# Editing a nanobody against a winged helix-turn-helix regulator

The target is a winged helix-turn-helix transcriptional regulator from a Clostridiaceae bacterium, and the binder is a nanobody. Every structure and every verdict on binding below was computed, not measured. Residues are numbered sequentially along each chain.

Target sequence: MENTKDKYDIEIYADVLKVLGNKTRLSIVKILDRSESCVCYFTELFEMSQSAISQHMQRLKDIELIKEDPRKQWVFYTLDKDSIYYPFVKSIIDQVPDDIFDVDEIASFMEERCC

Starting binder, the first reference: QVQLQESGGGLVQAGGSLRLSCVASGRTDGIHRTVWFRQAPGKERKFVAAISSRHTYYAESVKGRFTISRDNAKNTVHLQMNSLKPEDTAVYYCHSLDKETWRNYWGKGTQVTVSS

Predicted starting complex, target first:
């Protein structure tokens, strides 16, 4: 594997931790590990503006933790499970409670509001 | 702190109706979204219906039969359940997320039993 050095670069992992060190972004990553979602769901769940949520999504995208999937008029997001940071992120978020959401609840919201 | 209390459960025959209530007490000013879940014996807890400051939405299995509504003056969310089926038999829980503290609150549940 040509990229073994990146697994041990403390600065990159510190940057991942800085991005996750926000309750909104940590919650978004936890949710996206279980279900794809749109910005509209997060504005609903957290009662935040679309622009505020979009800025959080951009920070997650810049560090390659999430992927976009454009579909017709909507952009869906998922956690990037092919990211070299995914095993590290997964080890953290598996310890984070998921009481704030339910996969069927997310799907029902998106069917009515994002599709 | 917030406390949620469900009421209105009971035994009803198939085709009947029940109205559940979820009353929030305590520091409720951060409570804007309430979700009903249900759990049948030996099964995982499942989403039923949600109401937020802006939207209502439902699980497919209850659309057209159940209606969620809110009475802000009484800090109460209702779940009107019509055309009940034996498959609706479960303990029904209400849940809220406080948008200021991000704390989760759950009620103790109310039993709904639908006989054939």
């Amino acid at each position: 594997m040509e990229n073994t050095k990146d697994k041990y670069d403390i600065e990159i992992y510190a940057d991942v931790l800085k991005v996750l060190g926000n309750k909104t972004r940590l919650s978004i990553v936890k949710i996206l590990d279980r279900s794809e979602s749109c910005v509209c769901y997060f504005t609903e769940l957290f009662e935040m503006s679309q622009s505020a949520i979009s800025q959080h999504m951009q920070r997650l995208k810049d560090i390659e933790l999430i992927k976009e999937d454009p579909r017709k008029q909507w952009v869906f997001y998922t956690l990037d499970k092919d990211s070299i940071y995914y095993p590290f992120v997964k080890s953290i978020i598996d310890q984070v409670p998921d009481d704030i959401f339910d996969v069927d609840e997310i799907a029902s919201f998106m069917e009515e509001r994002c599709c | 702190q917030v406390q949620l209390q469900e009421s209105g459960g009971g035994l009803v025959q198939a085709g009947g109706s029940l109205r559940l209530s979820c009353v929030a007490s305590g520091r409720t000013d951060g409570i804007h979204r309430t979700v009903w879940f249900r759990q049948a014996p030996g099964k995982e807890r499942k989403f039923v219906a949600a109401i937020s400051s802006r939207h209502t939405y439902y699980a497919e299995s209850v659309k057209g039969r159940f209606t969620i509504s809110r009475d802000n003056a009484k800090n109460t969310v209702h779940l009107q359940m019509n055309s009940l089926k034996p498959e609706d038999t479960a303990v029904y829980y209400c849940h809220s997320l406080d948008k200021e503290t991000w704390r989760n609150y759950w009620g103790k549940g109310t039993q709904v039993t639908v006989s054939s």

## 1. E100D

In the E100D candidate, the binder's predicted hold on the target was unchanged. Position 100 is in CDR3, where E100 only grazed the target's K23. D100 made a hydrogen bond to K23 through its backbone, and the backbone of the binder's T56 gained one to the target's R113. Aspartate keeps glutamate's negative charge, which may be why so little changed. The reference stayed as it was.

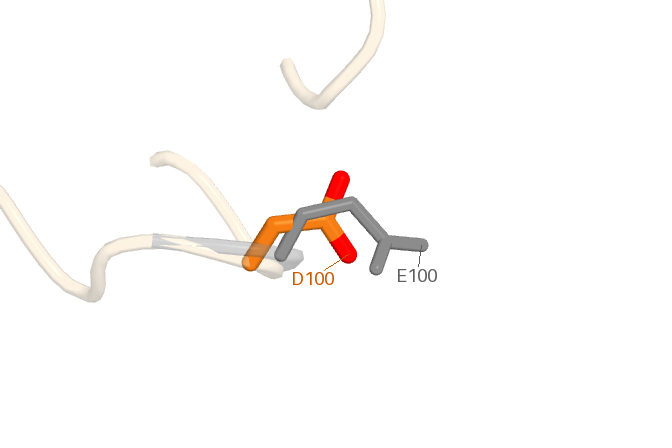
Close-up of E100D, with the old side chain in gray and the new one in orange; no target residue is close enough to be drawn. Here and below, any dashes link polar atoms that lie close in one sampled model; the text goes by what most predictions agree on, which may be fewer bonds.

## 2. K99V

The predicted affinity of the K99V candidate, set against the reference, came out ahead. K99, also in CDR3, had packed against the target's E47. V99 kept that contact and added the target's F46. A likely reason is that a nonpolar side chain suits phenylalanine better than a charged one does. Elsewhere, the binder's E60 no longer sat close to the target's E111, a pairing of like charges. V99 was carried forward.

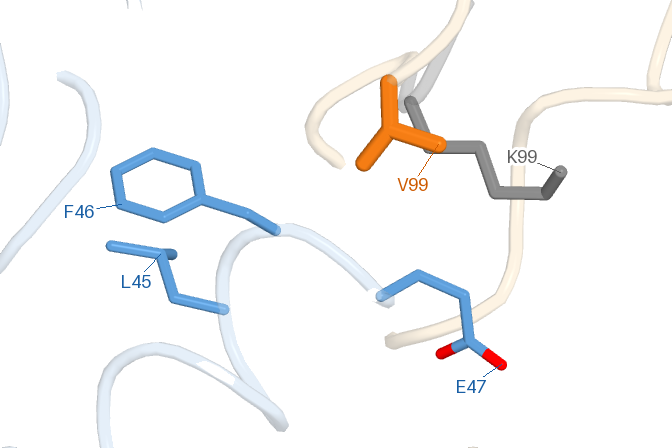
Close-up of K99V beside the target's L45, F46 and E47.

## 3. R54I

The R54I candidate would presumably show weaker binding than the reference, according to the predictions. In CDR2, R54 formed a salt bridge with the target's E44, while I54 had no lasting contact with the target. The binder's Y58 gained a backbone hydrogen bond to S108, but E60 again came close to E111. The probable cost was the lost charge pairing, which isoleucine cannot replace. R54 stayed in the reference.

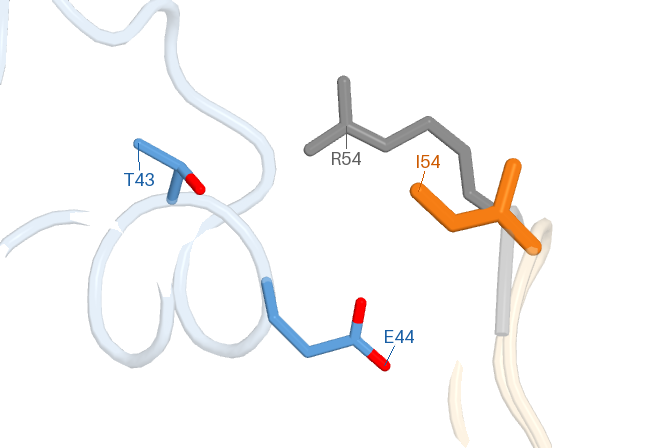
Close-up of R54I beside the target's T43 and E44.

## 4. W102F and N104S

W102F with N104S: a better binder, by prediction. Both positions are in CDR3. F102 kept all of W102's packing, against the target's K23, T24, S27 and F46. N104 had hydrogen-bonded to D99 and packed on D99 and I100; S104 kept to D99, with its side chain hydrogen-bonding to that residue's backbone.

Around them, the binder's H95 gained a hydrogen bond to the backbone of D99, L97 packed on L45, and the backbone of E100 bonded to K23. R54 lost its salt bridge with E44. The gains outnumber that loss, but the two edits came together, so neither can claim the credit. Both were carried forward.

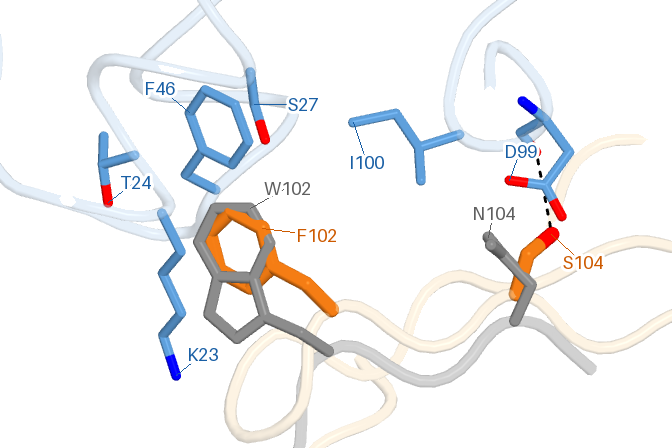
Close-up of W102F and N104S beside the target's K23, T24, S27, F46, D99 and I100.

## 5. H55G

In the H55G candidate, the binder's hold on the target was predicted to be about the same. H55, in CDR2, had hydrogen-bonded to the target's E44 and packed on E44 and R113; G55, with no side chain, only brushed R113. Other residues shifted: the binder's R33 gave up packing on L45 for a salt bridge with E44, F47 gained a backbone hydrogen bond to D104, and R54 packed on T43. The new salt bridge may have offset the loss of histidine. H55 stayed.

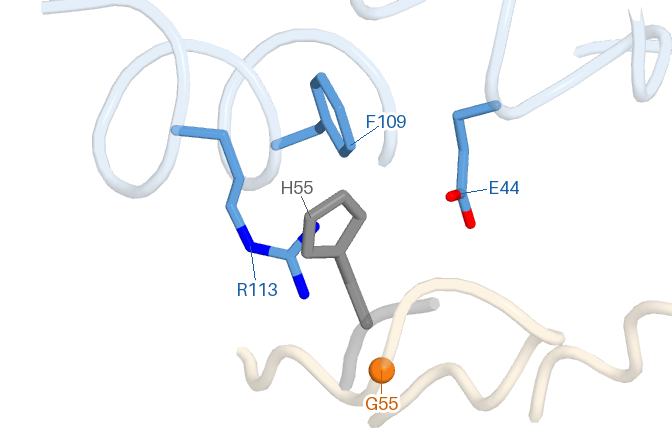
Close-up of H55G beside the target's E44, F109 and R113.

## 6. R54I and L97V

The predicted affinity of the candidate with R54I and L97V, set against the reference, came out ahead. In this reference, R54 hardly met the target's E44, whereas I54 packed on it. In CDR3, L97 had packed on L45 and I100, and V97 kept only I100. The binder's H95 also began to pack on I100, while E60 drew near E111 again.

R54I had looked unfavorable alone in trial 3, when there was a salt bridge to lose; here there was none, which may explain the difference. The share owed to L97V is unknown. Both edits were carried forward.

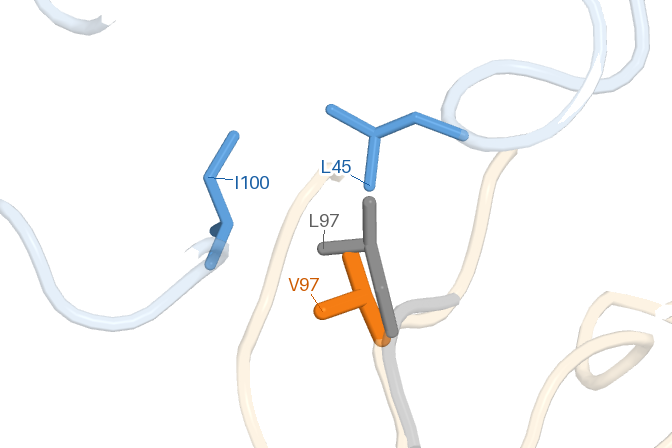
Close-up of L97V beside the target's L45 and I100.

## 7. T56G and E100D

The candidate with T56G and E100D would presumably show binding on par with the reference, as far as the predictions can tell. In CDR2, residue 56 lay at the edge of the target's E112 both before and after. In CDR3, residue 100 kept its backbone hydrogen bond to K23.

The binder's R33 gained a hydrogen bond to the backbone of I100, and H55 exchanged packing on E44 for F109. Y58 lost its backbone hydrogen bond to E112, and K63 its packing there. Neither edited side chain had much contact to lose, which fits the result. The reference was kept.

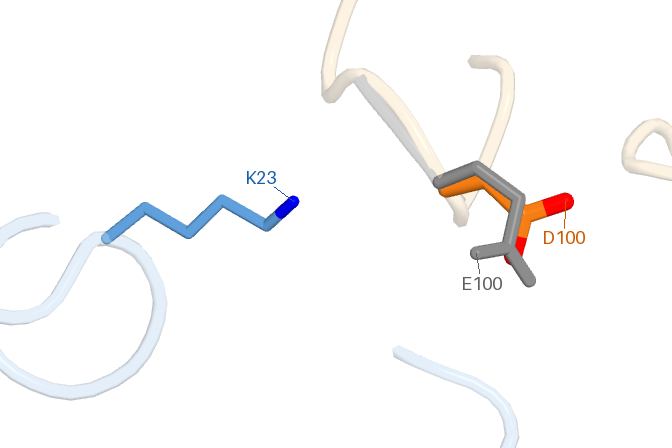
Close-up of E100D beside the target's K23.

## 8. Y57S and A59T

Y57S with A59T: a far worse binder, by prediction. Y57, in CDR2, had hydrogen-bonded to the target's E105 and packed on E105, S108, F109 and E112. S57 did no more than skim E105, S108 and E112. Residue 59 went from a slight touch on S108 to no lasting contact.

K63 also stopped packing on E112, and H95 on I100. Serine is too small to replace tyrosine's broad aromatic surface, the likeliest cause, although A59T was not tested apart from it. Y57 and A59 stayed.

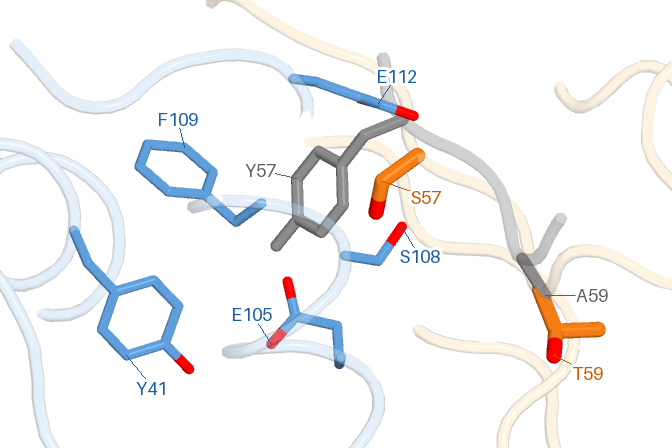
Close-up of Y57S and A59T beside the target's Y41, E105, S108, F109 and E112.

## 9. G30N and E100D

In the candidate with G30N and E100D, the binder's predicted hold on the target was unchanged. Position 30, in CDR1, had no lasting contact with either residue, and position 100 kept its backbone hydrogen bond to K23. The binder's R33 gained a hydrogen bond to the backbone of I100, while K63 lost its packing on E112. An edit that meets no target residue would be expected to matter little. The reference was kept.

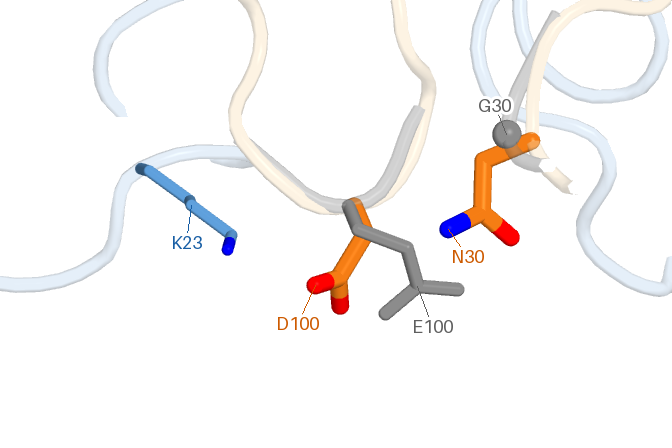
Close-up of G30N and E100D beside the target's K23.

## 10. H55R and F102L

The predicted affinity of the candidate with H55R and F102L, set against the reference, came out behind. H55 had hydrogen-bonded to the target's E44 and R113. R55 formed a salt bridge with E44 and packed on F109, but put its positive charge close to that of R113. In CDR3, L102 still packed on K23 and F46 but lost T24 and S27.

Y58 and K63 also lost contacts with E112. Like charges at R113 may have hurt, as may the missing aromatic ring; the pairing cannot separate them. Neither edit was kept.

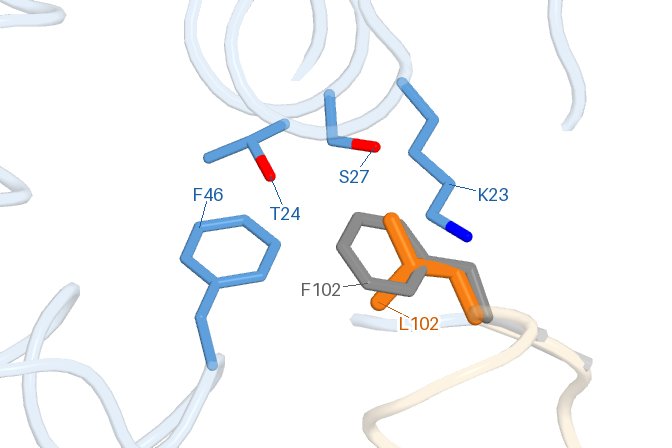
Close-up of F102L beside the target's K23, T24, S27 and F46.

## 11. H55G and E100D

The candidate with H55G and E100D would presumably show weaker binding than the reference, the predictions suggest. G55 lost histidine's hydrogen bonds to the target's E44 and R113 and nearly all its packing. D100 kept the backbone bond to K23, and Y58 lost its own to E112.

In trial 5, a new salt bridge from R33 to E44 accompanied H55G; none appeared here, which may be why glycine fared worse. The reference was kept.

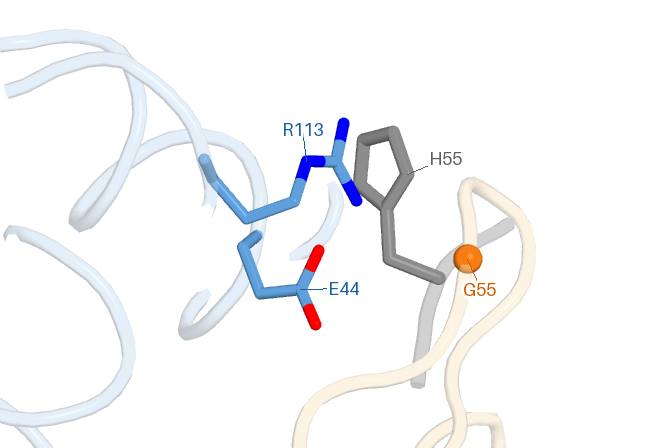
Close-up of H55G beside the target's E44 and R113.

## 12. H32N and F102K

H32N with F102K: a far worse binder, by prediction. In the reference, H32 in CDR1 packed on the target's E47, and F102 on K23, T24, S27 and F46. With both edits, the modelled complex no longer settled into a trustworthy arrangement, so there are no new contacts to compare. K102 would bring a positive charge to a spot beside K23, a plausible source of trouble, but H32N may have contributed. H32 and F102 stayed.

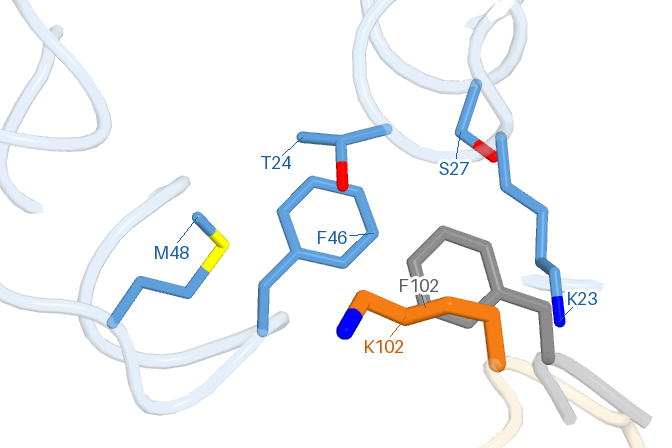
Close-up of F102K beside the target's K23, T24, S27, F46 and M48.

## 13. T56V and F102I

In the candidate with T56V and F102I, the binder's hold on the target was predicted to be weaker. V56 lost the faint touch that T56 had on the target's E112. I102 packed on K23, F46 and I100, but no longer on T24 or S27. Y58 and K63 lost contacts with E112 as well. Isoleucine is nonpolar but not aromatic, and the narrower contact may reflect that, though T56V was not ruled out. The reference was kept.

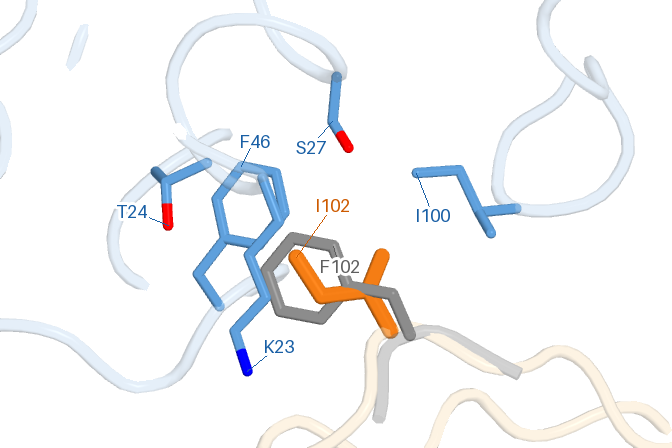
Close-up of F102I beside the target's K23, T24, S27, F46 and I100.

## 14. R33Y and S104N

The predicted affinity of the candidate with R33Y and S104N, set against the reference, came out far behind. R33, in CDR1, had packed on the target's L45 and formed a salt bridge with E105; S104 had held D99. The prediction gave no dependable placement for the edited binder. Tyrosine lacks the positive charge that paired with E105, a likely factor, but the two edits were not separated. R33 and S104 stayed.

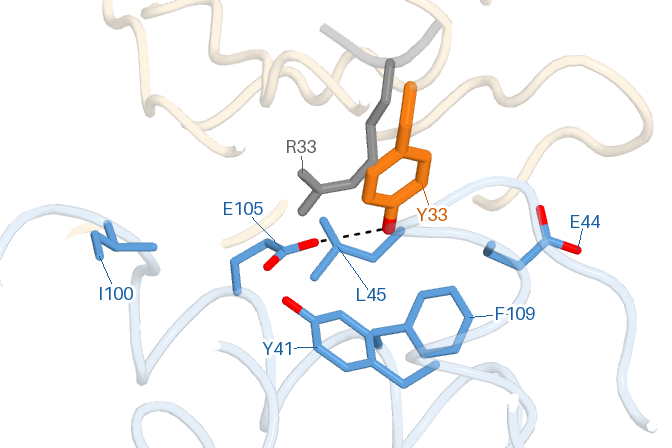
Close-up of R33Y beside the target's Y41, E44, L45, I100, E105 and F109.

## 15. E100D

The E100D candidate would presumably show binding on par with the reference, again by prediction. Here the edit was alone, and the backbone hydrogen bond from position 100 to the target's K23 was present before and after. Since the backbone makes that contact, exchanging one acidic side chain for another would be expected to change little. E100 stayed.

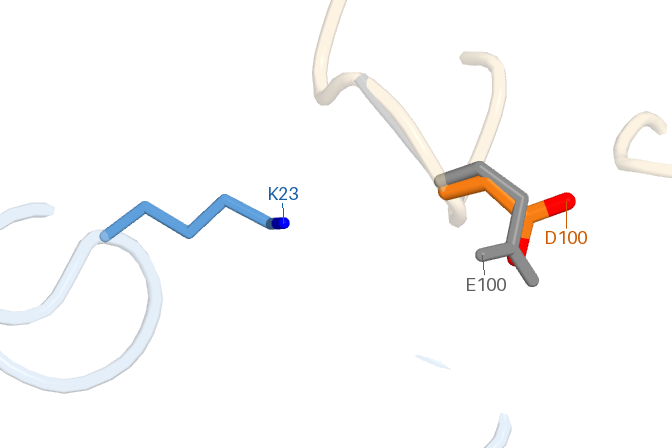
Close-up of E100D beside the target's K23.

## 16. R33S and V97Y

R33S with V97Y: a far worse binder, by prediction. R33 had its salt bridge with the target's E105 and its packing on L45, and V97 packed on I100. Once more, the modelled complex had no reliable pose. Serine, like tyrosine in trial 14, cannot supply arginine's charge; the bulkier Y97 may also have done harm. R33 and V97 stayed.

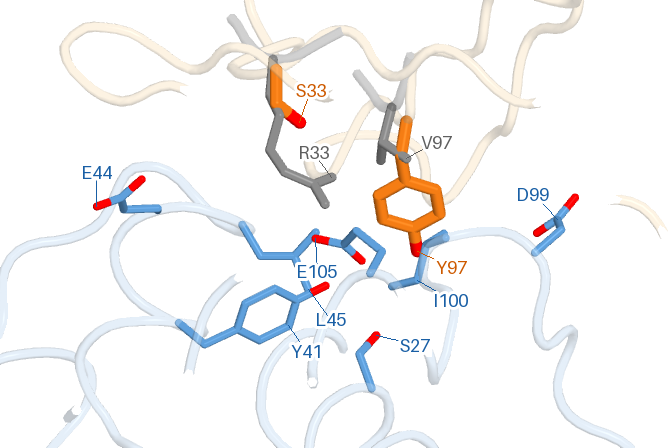
Close-up of R33S and V97Y, laid onto the earlier design's pose, beside the target's S27, Y41, E44, L45, D99, I100 and E105.

## 17. V99P and S104W

In the candidate with V99P and S104W, the binder's predicted hold on the target was far weaker. P99 kept its packing on the target's E47 but lost F46. W104 packed on D99 and I100 but lost serine's hydrogen bond to the backbone of D99.

The binder's F47 gained packing on D102, while S53 lost its hydrogen bond to E47 and H55 its contacts with E44. Tryptophan's side chain is much larger than serine's and may have disturbed its surroundings, but either edit could be responsible. V99 and S104 stayed.

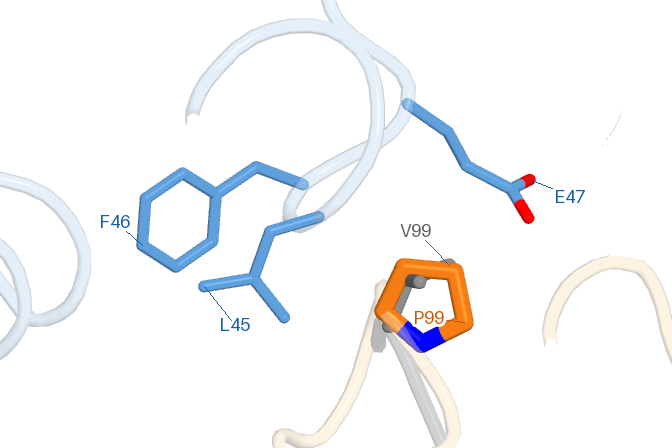
Close-up of V99P beside the target's L45, F46 and E47.

## 18. S52G

The predicted affinity of the S52G candidate, set against the reference, came out even. S52, in CDR2, had hydrogen-bonded to the target's E44, which G52 scarcely reached. The backbone of S53 gained a hydrogen bond to E44, perhaps making up for it. H55 exchanged its hydrogen bond to E44 for packing on F109, and I54 and Y57 lost packing on E44 and E112. S52 stayed.

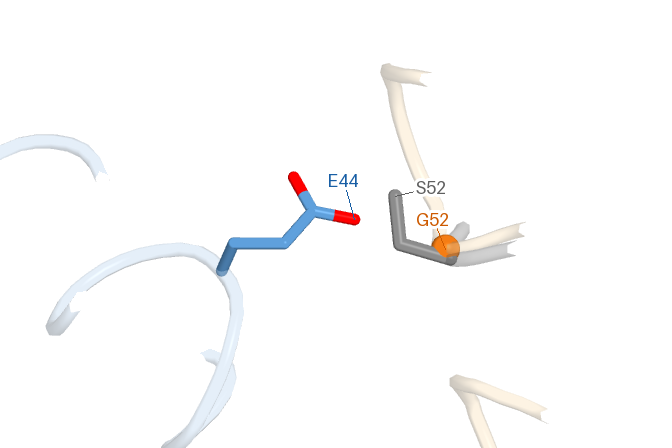
Close-up of S52G beside the target's E44.

## The design that came out on top

The best design overall was the reference set in trial 6, carrying K99V, W102F, N104S, R54I and L97V. It is predicted to bind far more strongly than the starting nanobody.

Final binder: QVQLQESGGGLVQAGGSLRLSCVASGRTDGIHRTVWFRQAPGKERKFVAAISSIHTYYAESVKGRFTISRDNAKNTVHLQMNSLKPEDTAVYYCHSVDVETFRSYWGKGTQVTVSS

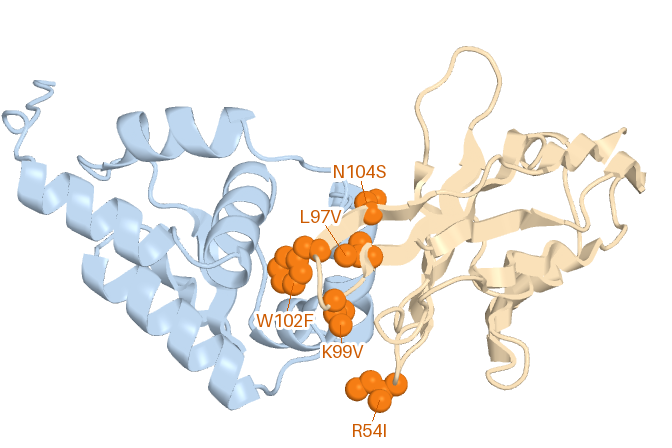
The whole final complex, with the target in pale blue, the binder in pale orange and the side chains that differ from the start as orange spheres.

## What this target wants from a binder

The predictions favor an aromatic residue at position 102, against the target's K23, T24, S27 and F46. Phenylalanine did well there, while leucine, isoleucine and lysine all appeared in losing candidates, each with a second edit. Nearby, a small nonpolar residue at 99 suits F46 and E47; valine's advantage over lysine is the clearest lesson, since that edit was tested alone. Valine at 97, against I100, and serine at 104, holding D99, belong to the best design, but neither was isolated.

The target's surface here is rich in acids, and the predictions favor keeping R33 opposite E105. Both replacements fell far behind, though always with a partner edit. Y57, which spans E105, S108, F109 and E112, also looks important, with the same caution.

Other positions depend on their surroundings. Isoleucine at 54 lost when it cost a salt bridge with E44, then featured in a winning pair once that bridge was gone. Histidine at 55 could be replaced by glycine in one reference, but probably not in the later one. E100D and S52G made little difference.

What the predictions advise against is a positive charge near K23 or R113, the loss of the aromatic residue at 102, and the removal of R33's charge or Y57's ring.